User: The target is a PTS EIIA type-1 domain-containing protein from Enterococcaceae.

Target sequence: MFSLFKKKKAALHSPTTGTLIPLSKVSDPVFAEGMMGPGVAIEPSIAEIYSPVEGTITTVFPTKHAIGIKSKNGKEILLHIGIDTVELNGEGFDIQVKEGDKVSPDTLLVRVDHSLLKAKGKASTLMVLFPEEKDLPSVQERSVSAKEEIFSLD

Starting nanobody, numbered sequentially along the chain: EVQLVESGGGVVQPGGSLRLSCAASGFTLGFHLMSWVRQAPGKGPEWVSVINWARGDGYYADSVKGRFTISRDNSKNTLYLQMNSLRPEDTALYYCAKDPESISKGKFGISSQGTLVTVSS

The predicted pose of the binder on its target:
Amino acid sequence: MFSLFKKKKAALHSPTTGTLIPLSKVSDPVFAEGMMGPGVAIEPSIAEIYSPVEGTITTVFPTKHAIGIKSKNGKEILLHIGIDTVELNGEGFDIQVKEGDKVSPDTLLVRVDHSLLKAKGKASTLMVLFPEEKDLPSVQERSVSAKEEIFSLD
Amino acid sequence: EVQLVESGGGVVQPGGSLRLSCAASGFTLGFHLMSWVRQAPGKGPEWVSVINWARGDGYYADSVKGRFTISRDNSKNTLYLQMNSLRPEDTALYYCAKDPESISKGKFGISSQGTLVTVSS
Repeated sequence: MFSLFKKKKAALHSPTTGTLIPLSKVSDPVFAEGMMGPGVAIEPSIAEIYSPVEGTITTVFPTKHAIGIKSKNGKEILLHIGIDTVELNGEGFDIQVKEGDKVSPDTLLVRVDHSLLKAKGKASTLMVLFPEEKDLPSVQERSVSAKEEIFSLD
Repeated sequence: EVQLVESGGGVVQPGGSLRLSCAASGFTLGFHLMSWVRQAPGKGPEWVSVINWARGDGYYADSVKGRFTISRDNSKNTLYLQMNSLRPEDTALYYCAKDPESISKGKFGISSQGTLVTVSS
């Protein structure tokens, strides 16, 4: 039991269930070349998106396609839902949080209507971006479950 | 209201230089992915450059690497494009754009009206 009482170091958790891929495999240079910072991507298989970290919601974009989070250890995170999904003007995104909310990996942030995105010709690829970071640990393509730890942020 | 107003276009000889400016209002430029786009006569729009908001790193199309430099002054809420070693094929309408997501598909976000750059002898 003592190992269960030790507080976990800051970590990145998968915000959804699906296929984890390196950000470099996303099709557009805006994401793949790190123009929005380093990160990872997940091709989702469920509607639910949880917080990737313990932290505080800094921004919910008016078009609901992106959410900003400040982690407890001070890292800025941009959760970008899909590609070109700003064009949906909030359609397909059932936001569960607001600016200032404290969150953890157990906190549901949004439910995404992937069938609607597909009907509108939008990819559902979820990007977890770190605009202020230079580098992150490498990832290899693999299956992940929501809330699963991907790597340490220390 | 988001507004982008560019200036600095004109006529210049091959090998010359110009500096374009894009003044932003209605948002804080330093919190957004900002870009320059150009459209040559009779052609589709072509992405030129992007500046990352958090780190200020510039990214460039291959056609302009080493000749063009993107920069910003957050205190003036203004984006810049320094264009050196200009060539006739750089002749285009240049405009700035906010928050592009699919530059390979020609989707550049909210755009300004444009300033004409003509490179000719």

Expert: All structures and effects discussed here come from computation, not from experiment.

User: The binder's I103 rests against target P29, V30 and M35, and its backbone hydrogen-bonds to target D28. Is binding preserved, improved or reduced following I103L?

Expert: Reduced, by prediction, and no reliable bound pose emerges. Leucine is similarly large and hydrophobic, so this patch may depend on where the side chain branches.

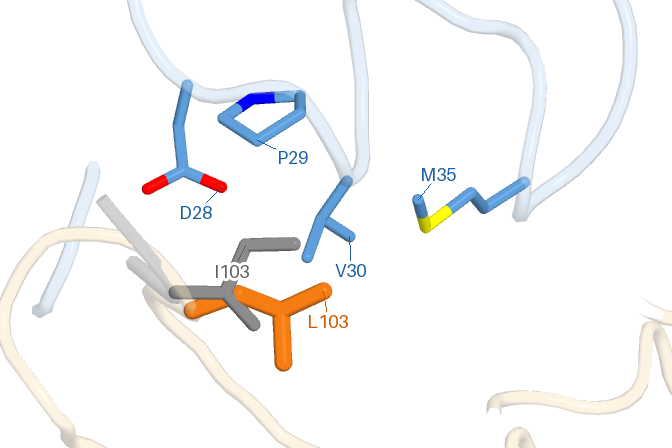
I103L beside target D28, P29, V30 and M35, with the old side chain gray, the new one orange and target residues blue. The close-ups each come from a single predicted structure, whose polar contacts are dashed; some don't hold up in repeat predictions, and the text doesn't count them.

User: Binder V50 touches target M35. What would you expect V50Y to do to the strength of binding, if anything?

Expert: Probably weaken it greatly. The mutant cannot be placed on the target with confidence. Binder L33, W47 and Y59 also gather around that methionine, likely leaving too little room for another ring.

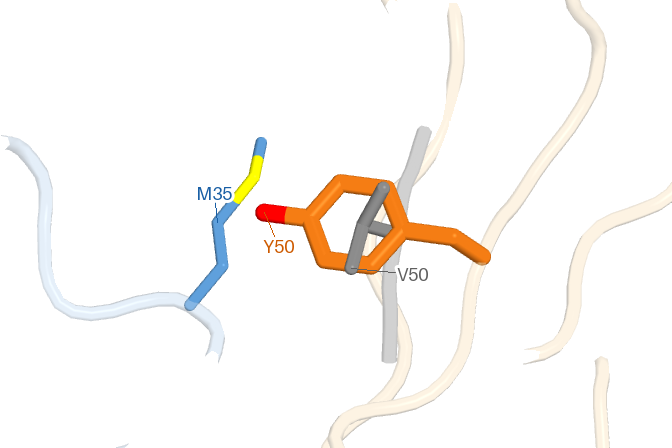
V50Y beside target M35.

User: Binder E101 hydrogen-bonds to target H65, H80 and the backbone of D84, close to that aspartate's negative charge. Would E101G lose grip on the target?

Expert: Yes, its predicted grip loosens sharply, with no well-defined complex. Glycine removes all side-chain contacts and may make the binding loop too flexible.

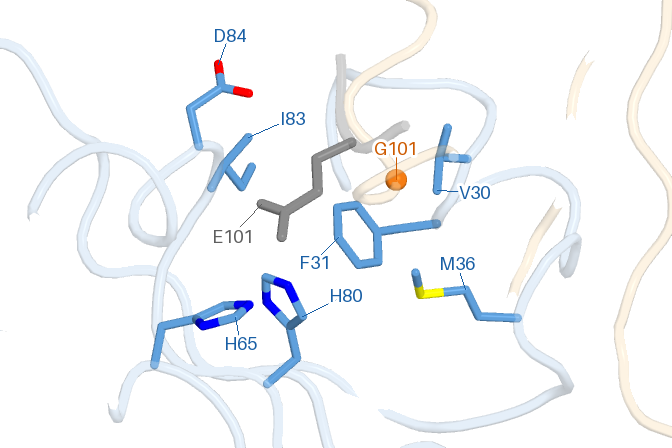
E101G laid onto the working design's pose, near target H65, H80 and D84.

User: Binder N52 hydrogen-bonds to the backbone of target M35. Is binding preserved in the N52F mutant?

Expert: No, it is predicted to be much reduced, and the pose is uncertain. A phenyl ring cannot make that bond, and it probably crowds the target's loop.

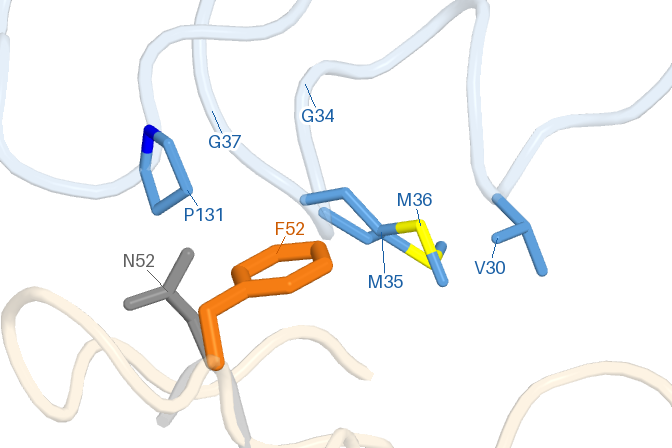
N52F laid onto the working design's pose, near target G34, M35 and M36.

User: Back at binder E101, with its bonds to target H65, H80 and D84, should E101I be considered a gain-of-binding mutant?

Expert: No, a large loss is predicted, without a dependable pose. Isoleucine removes the charge repulsion but also the side-chain hydrogen bonds, and its branching next to the backbone may fit poorly.

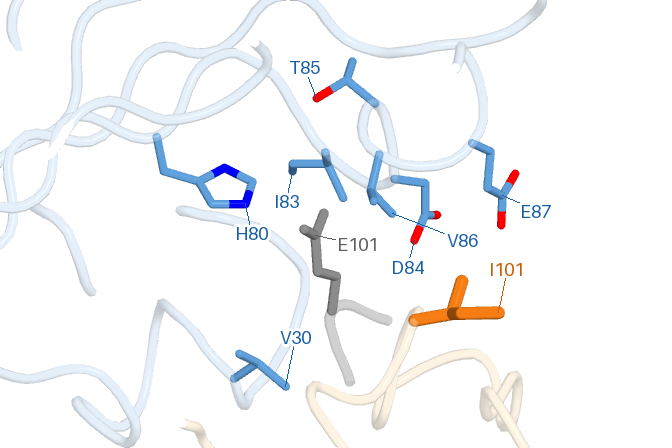
E101I laid onto the working design's pose, near target H80, D84 and V86.

User: How would you characterise the impact on the bound state of I103G, which removes the binder side chain lying against target P29, V30 and M35?

Expert: The modelled bound state is strongly destabilised, and no convincing arrangement is found. Together with the milder loss for leucine, this suggests that both hydrophobic bulk and shape matter here.

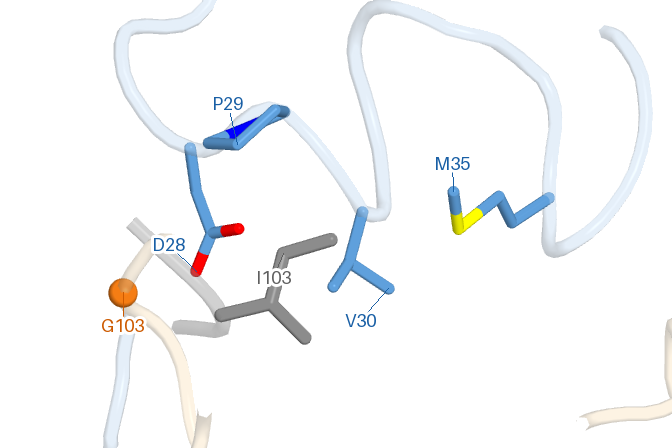
I103G beside target D28, P29, V30 and M35.

User: Binder P100 only grazes target V30 and M36. Is binding preserved, improved or reduced following P100F?

Expert: Greatly reduced, in the prediction. There is no trustworthy pose to inspect, but a large ring may overfill this spot and displace the loop.

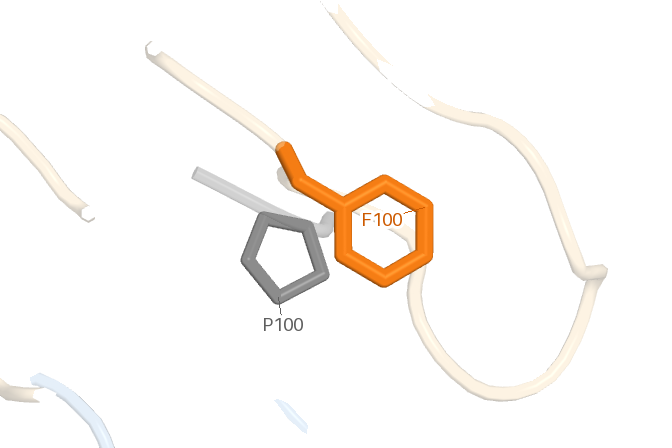
The binder's P100F substitution, with no target residue near enough to draw.

User: Binder Y59 leans on target M35 and hydrogen-bonds to the backbone of target G34. What would you expect Y59F to do to binding?

Expert: Probably strengthen it, so this mutant becomes the working design. F59 lies against both G34 and M35. The bond to G34 goes, as does binder N52's bond to the M35 backbone. Close nonpolar contact may suit this loop better than a hydroxyl, which must shed water to bind.

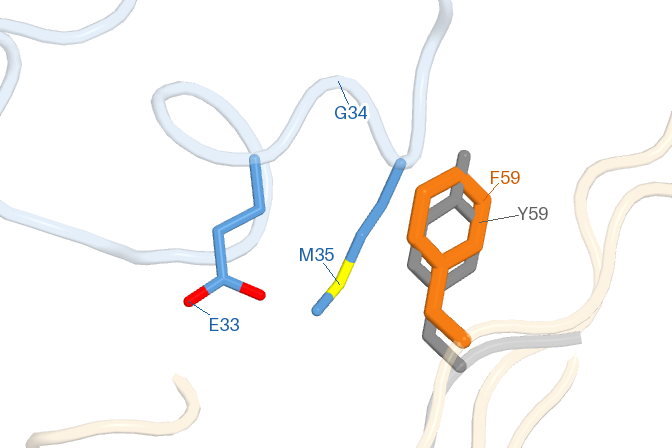
Y59F beside target E33, G34 and M35.

User: Binder K105 makes only glancing contact with target D28 and D84. If K105G were added, would the nanobody lose grip?

Expert: Yes, its computed grip loosens greatly, and its placement becomes uncertain. Such light contacts do not explain the loss. Glycine may slacken the loop, or the positive charge may matter near those aspartates.

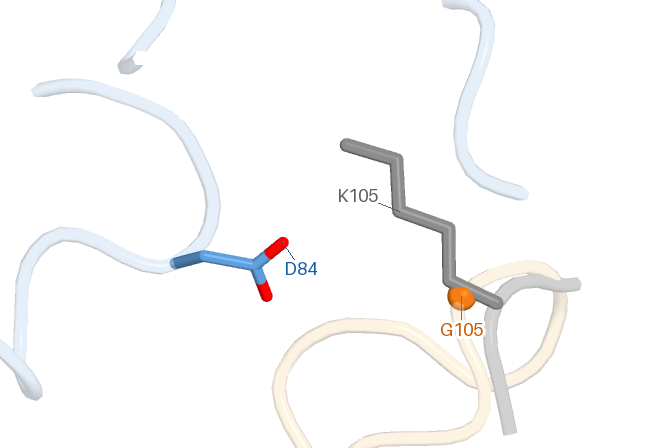
K105G beside target D84.

User: Binder K107 touches target D84 and forms salt bridges with it and E87, though target K122 is close. Is binding preserved with K107H?

Expert: No, predicted binding is reduced. H107 still touches D84 and hydrogen-bonds to both acids. Binder E101 gains contact with target V86 and binder S102 bonds to target D28, while binder L33 leaves target M35. A mostly neutral histidine probably cannot make up for the salt bridges.

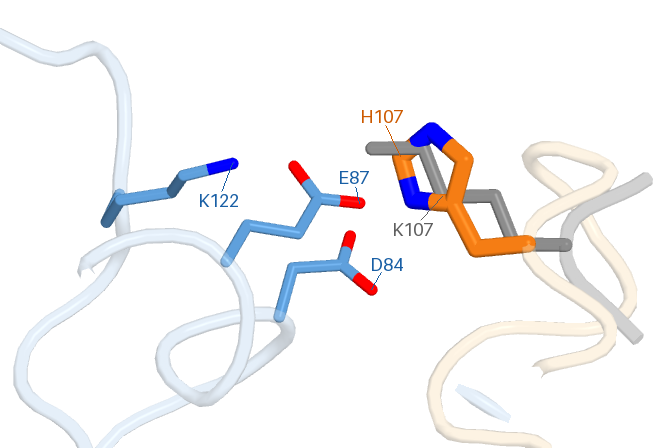
K107H beside target D84, E87 and K122.

User: Binder S102 hydrogen-bonds to target D84. Should S102R count as a gain-of-binding mutant?

Expert: No, it is expected to lose binding heavily, and it settles into no clear pose. A positive charge looks attractive beside an aspartate, but arginine is probably too large for the space.

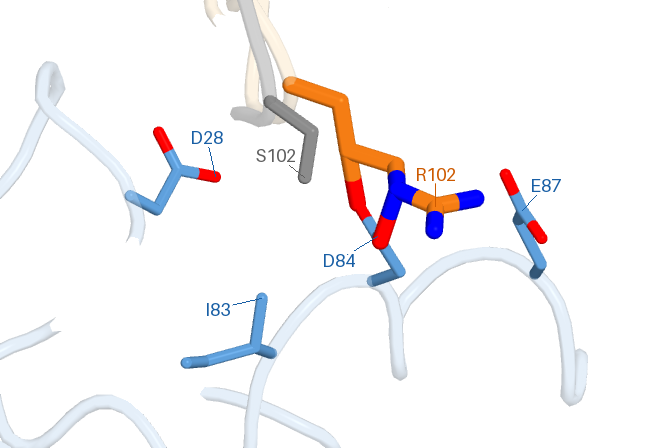
S102R beside target D28, I83, D84 and E87.

User: Binder E101 still bonds to target H65, H80 and the D84 backbone. How does E101N affect the bound state?

Expert: It is severely destabilised in the prediction, leaving no reliable contacts to read. Asparagine is polar but shorter and uncharged, so it may miss the histidines while offering little packing in return.

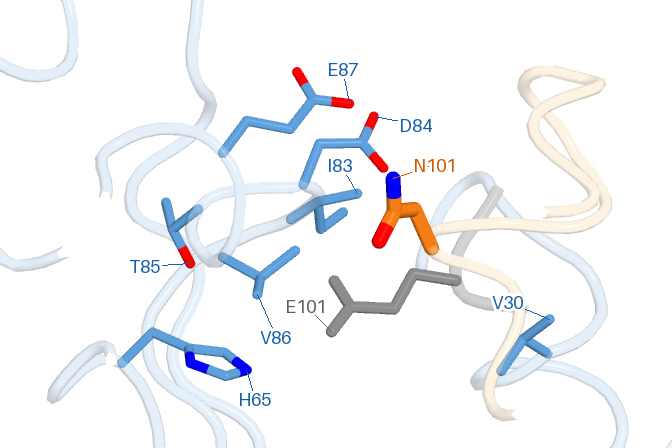
E101N laid onto the working design's pose, near target H65, D84 and V86.

User: E101L replaces that same hydrogen-bonding glutamate. Is binding preserved, improved or reduced?

Expert: Reduced, as modelled. L101 merely brushes target D84. Binder N52 regains its bond to target M35, and binder K105 meets target D84 but nears the like charge of K122. Binder I103 loses target D28 and P29, and binder L33 loses target M35. Leucine seems to shift the loop without supplying a firm contact of its own.

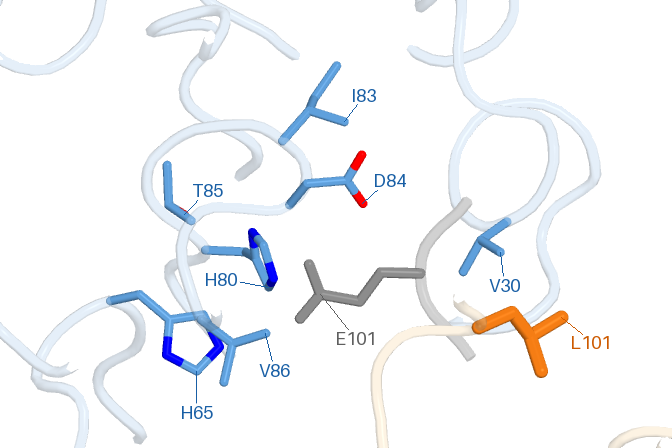
E101L beside target H65, H80, D84 and V86.

User: Binder P100 now just skims target V30. What would you expect P100V to do to binding strength?

Expert: Probably strengthen it, and the substitution joins Y59F in the working design. V100 also only skims V30, but other contacts change. Binder E101 meets target V86, binder K107 rests against target E87, and binder S102 switches its hydrogen bond from target D84 to D28. Binder L33 loses target M35. Replacing rigid proline with another compact residue may let the loop seat better.

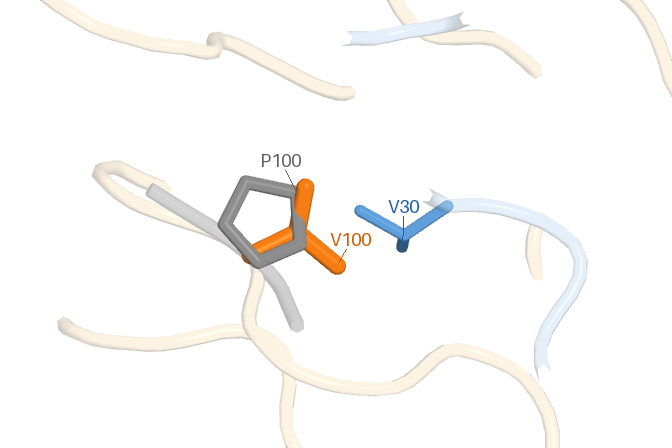
P100V beside target V30.

User: In this working design, binder E101 touches target V86 and sits near the like charge of D84. Would E101Y lose grip?

Expert: No, its predicted grip tightens, and E101Y is carried forward. Y101 keeps the V86 contact, and binder W53 gains one with target L78. Tyrosine plausibly relieves the repulsion while offering a broad packing surface. Losing the charge is unlikely to be enough, since glycine, isoleucine, asparagine and leucine all fare worse than glutamate. Those mutants have P100, however, and replace a glutamate bonded to the target histidines, so tyrosine's benefit may depend on V100.

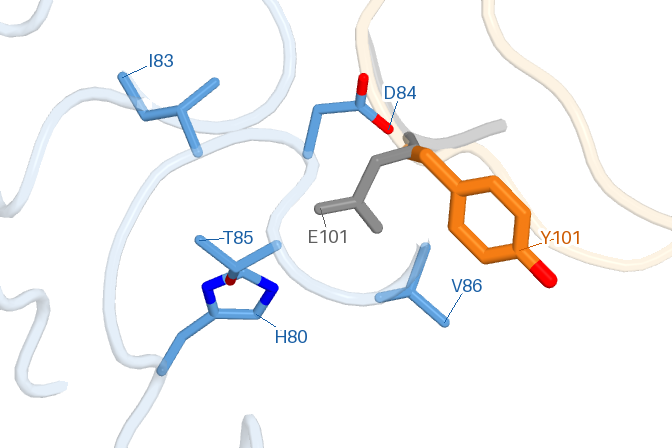
E101Y beside target H80, D84 and V86.

User: Binder V100 now sits against target V30. How would you characterise the impact of V100M on the bound state?

Expert: The computed bound state is strongly destabilised. M100 makes no lasting target contact, and packing is lost between binder L33 and target M36 and between binder K107 and target D84. As with phenylalanine, a larger side chain probably pushes the loop out of place.

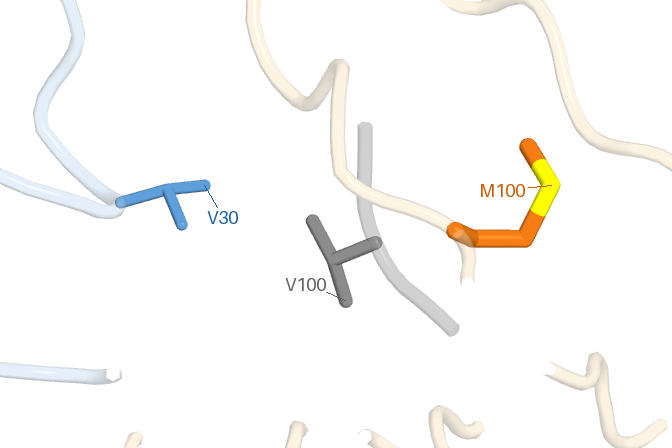
V100M beside target V30.

User: Binder S102 now hydrogen-bonds to target D28 and touches target D84. Is binding preserved with S102E?

Expert: No, it is predicted to fall steeply, with no credible pose. Glutamate would put a negative charge between two aspartates. Since arginine also fares badly, size is probably a problem whatever the charge.

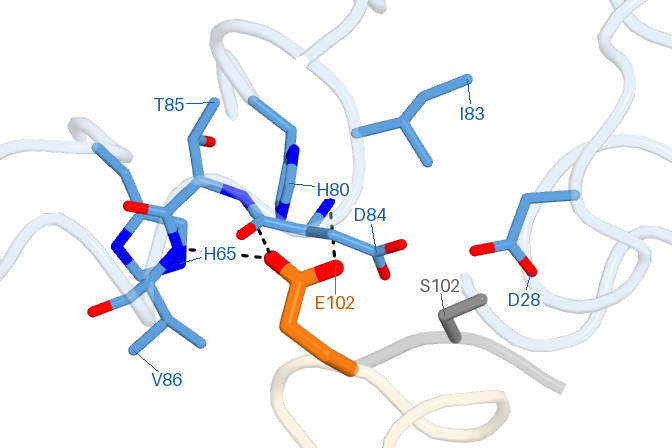
S102E beside target D28, H65, H80 and D84.

User: Which design comes out best, and what does this target want from a binder?

Expert: The best is Y59F+P100V+E101Y, which has a confidently modelled interface and is predicted to bind far better than the starting nanobody.

Its sequence: EVQLVESGGGVVQPGGSLRLSCAASGFTLGFHLMSWVRQAPGKGPEWVSVINWARGDGFYADSVKGRFTISRDNSKNTLYLQMNSLRPEDTALYYCAKDVYSISKGKFGISSQGTLVTVSS

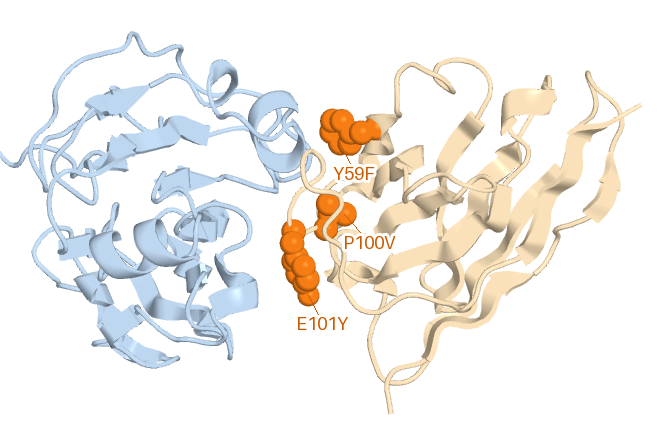
The whole final complex, with the target pale blue, the binder pale orange and the side chains of Y59F+P100V+E101Y as orange spheres.

The predictions favor a closely fitted hydrophobic surface around target M35, built from binder W47, V50, F59 and I103, with phenylalanine preferred to tyrosine at 59. Isoleucine at 103 also covers target P29 and V30. Alongside, binder N52 bonds to the M35 backbone in this design, binder L33 and W53 cover target M36, and W53 reaches target L78 and P131.

The target's acidic residues call for small polar partners and a well-placed positive charge. Binder S102, S104 and the I103 backbone hydrogen-bond to target D28, while binder K107 pairs with target D84 and E87. In the same binder loop, the predictions favor compact valine at 100 against target V30, tyrosine at 101 against target V86, and lysine at 105, which here bonds to the backbone of target G121.

They disfavor bulky side chains at binder positions 50, 52 and 100, long charged ones at 102, leucine at 103 and histidine at 107. They also argue against glycine at 101, 103 or 105 and, at least beside P100, against isoleucine, leucine or asparagine at 101.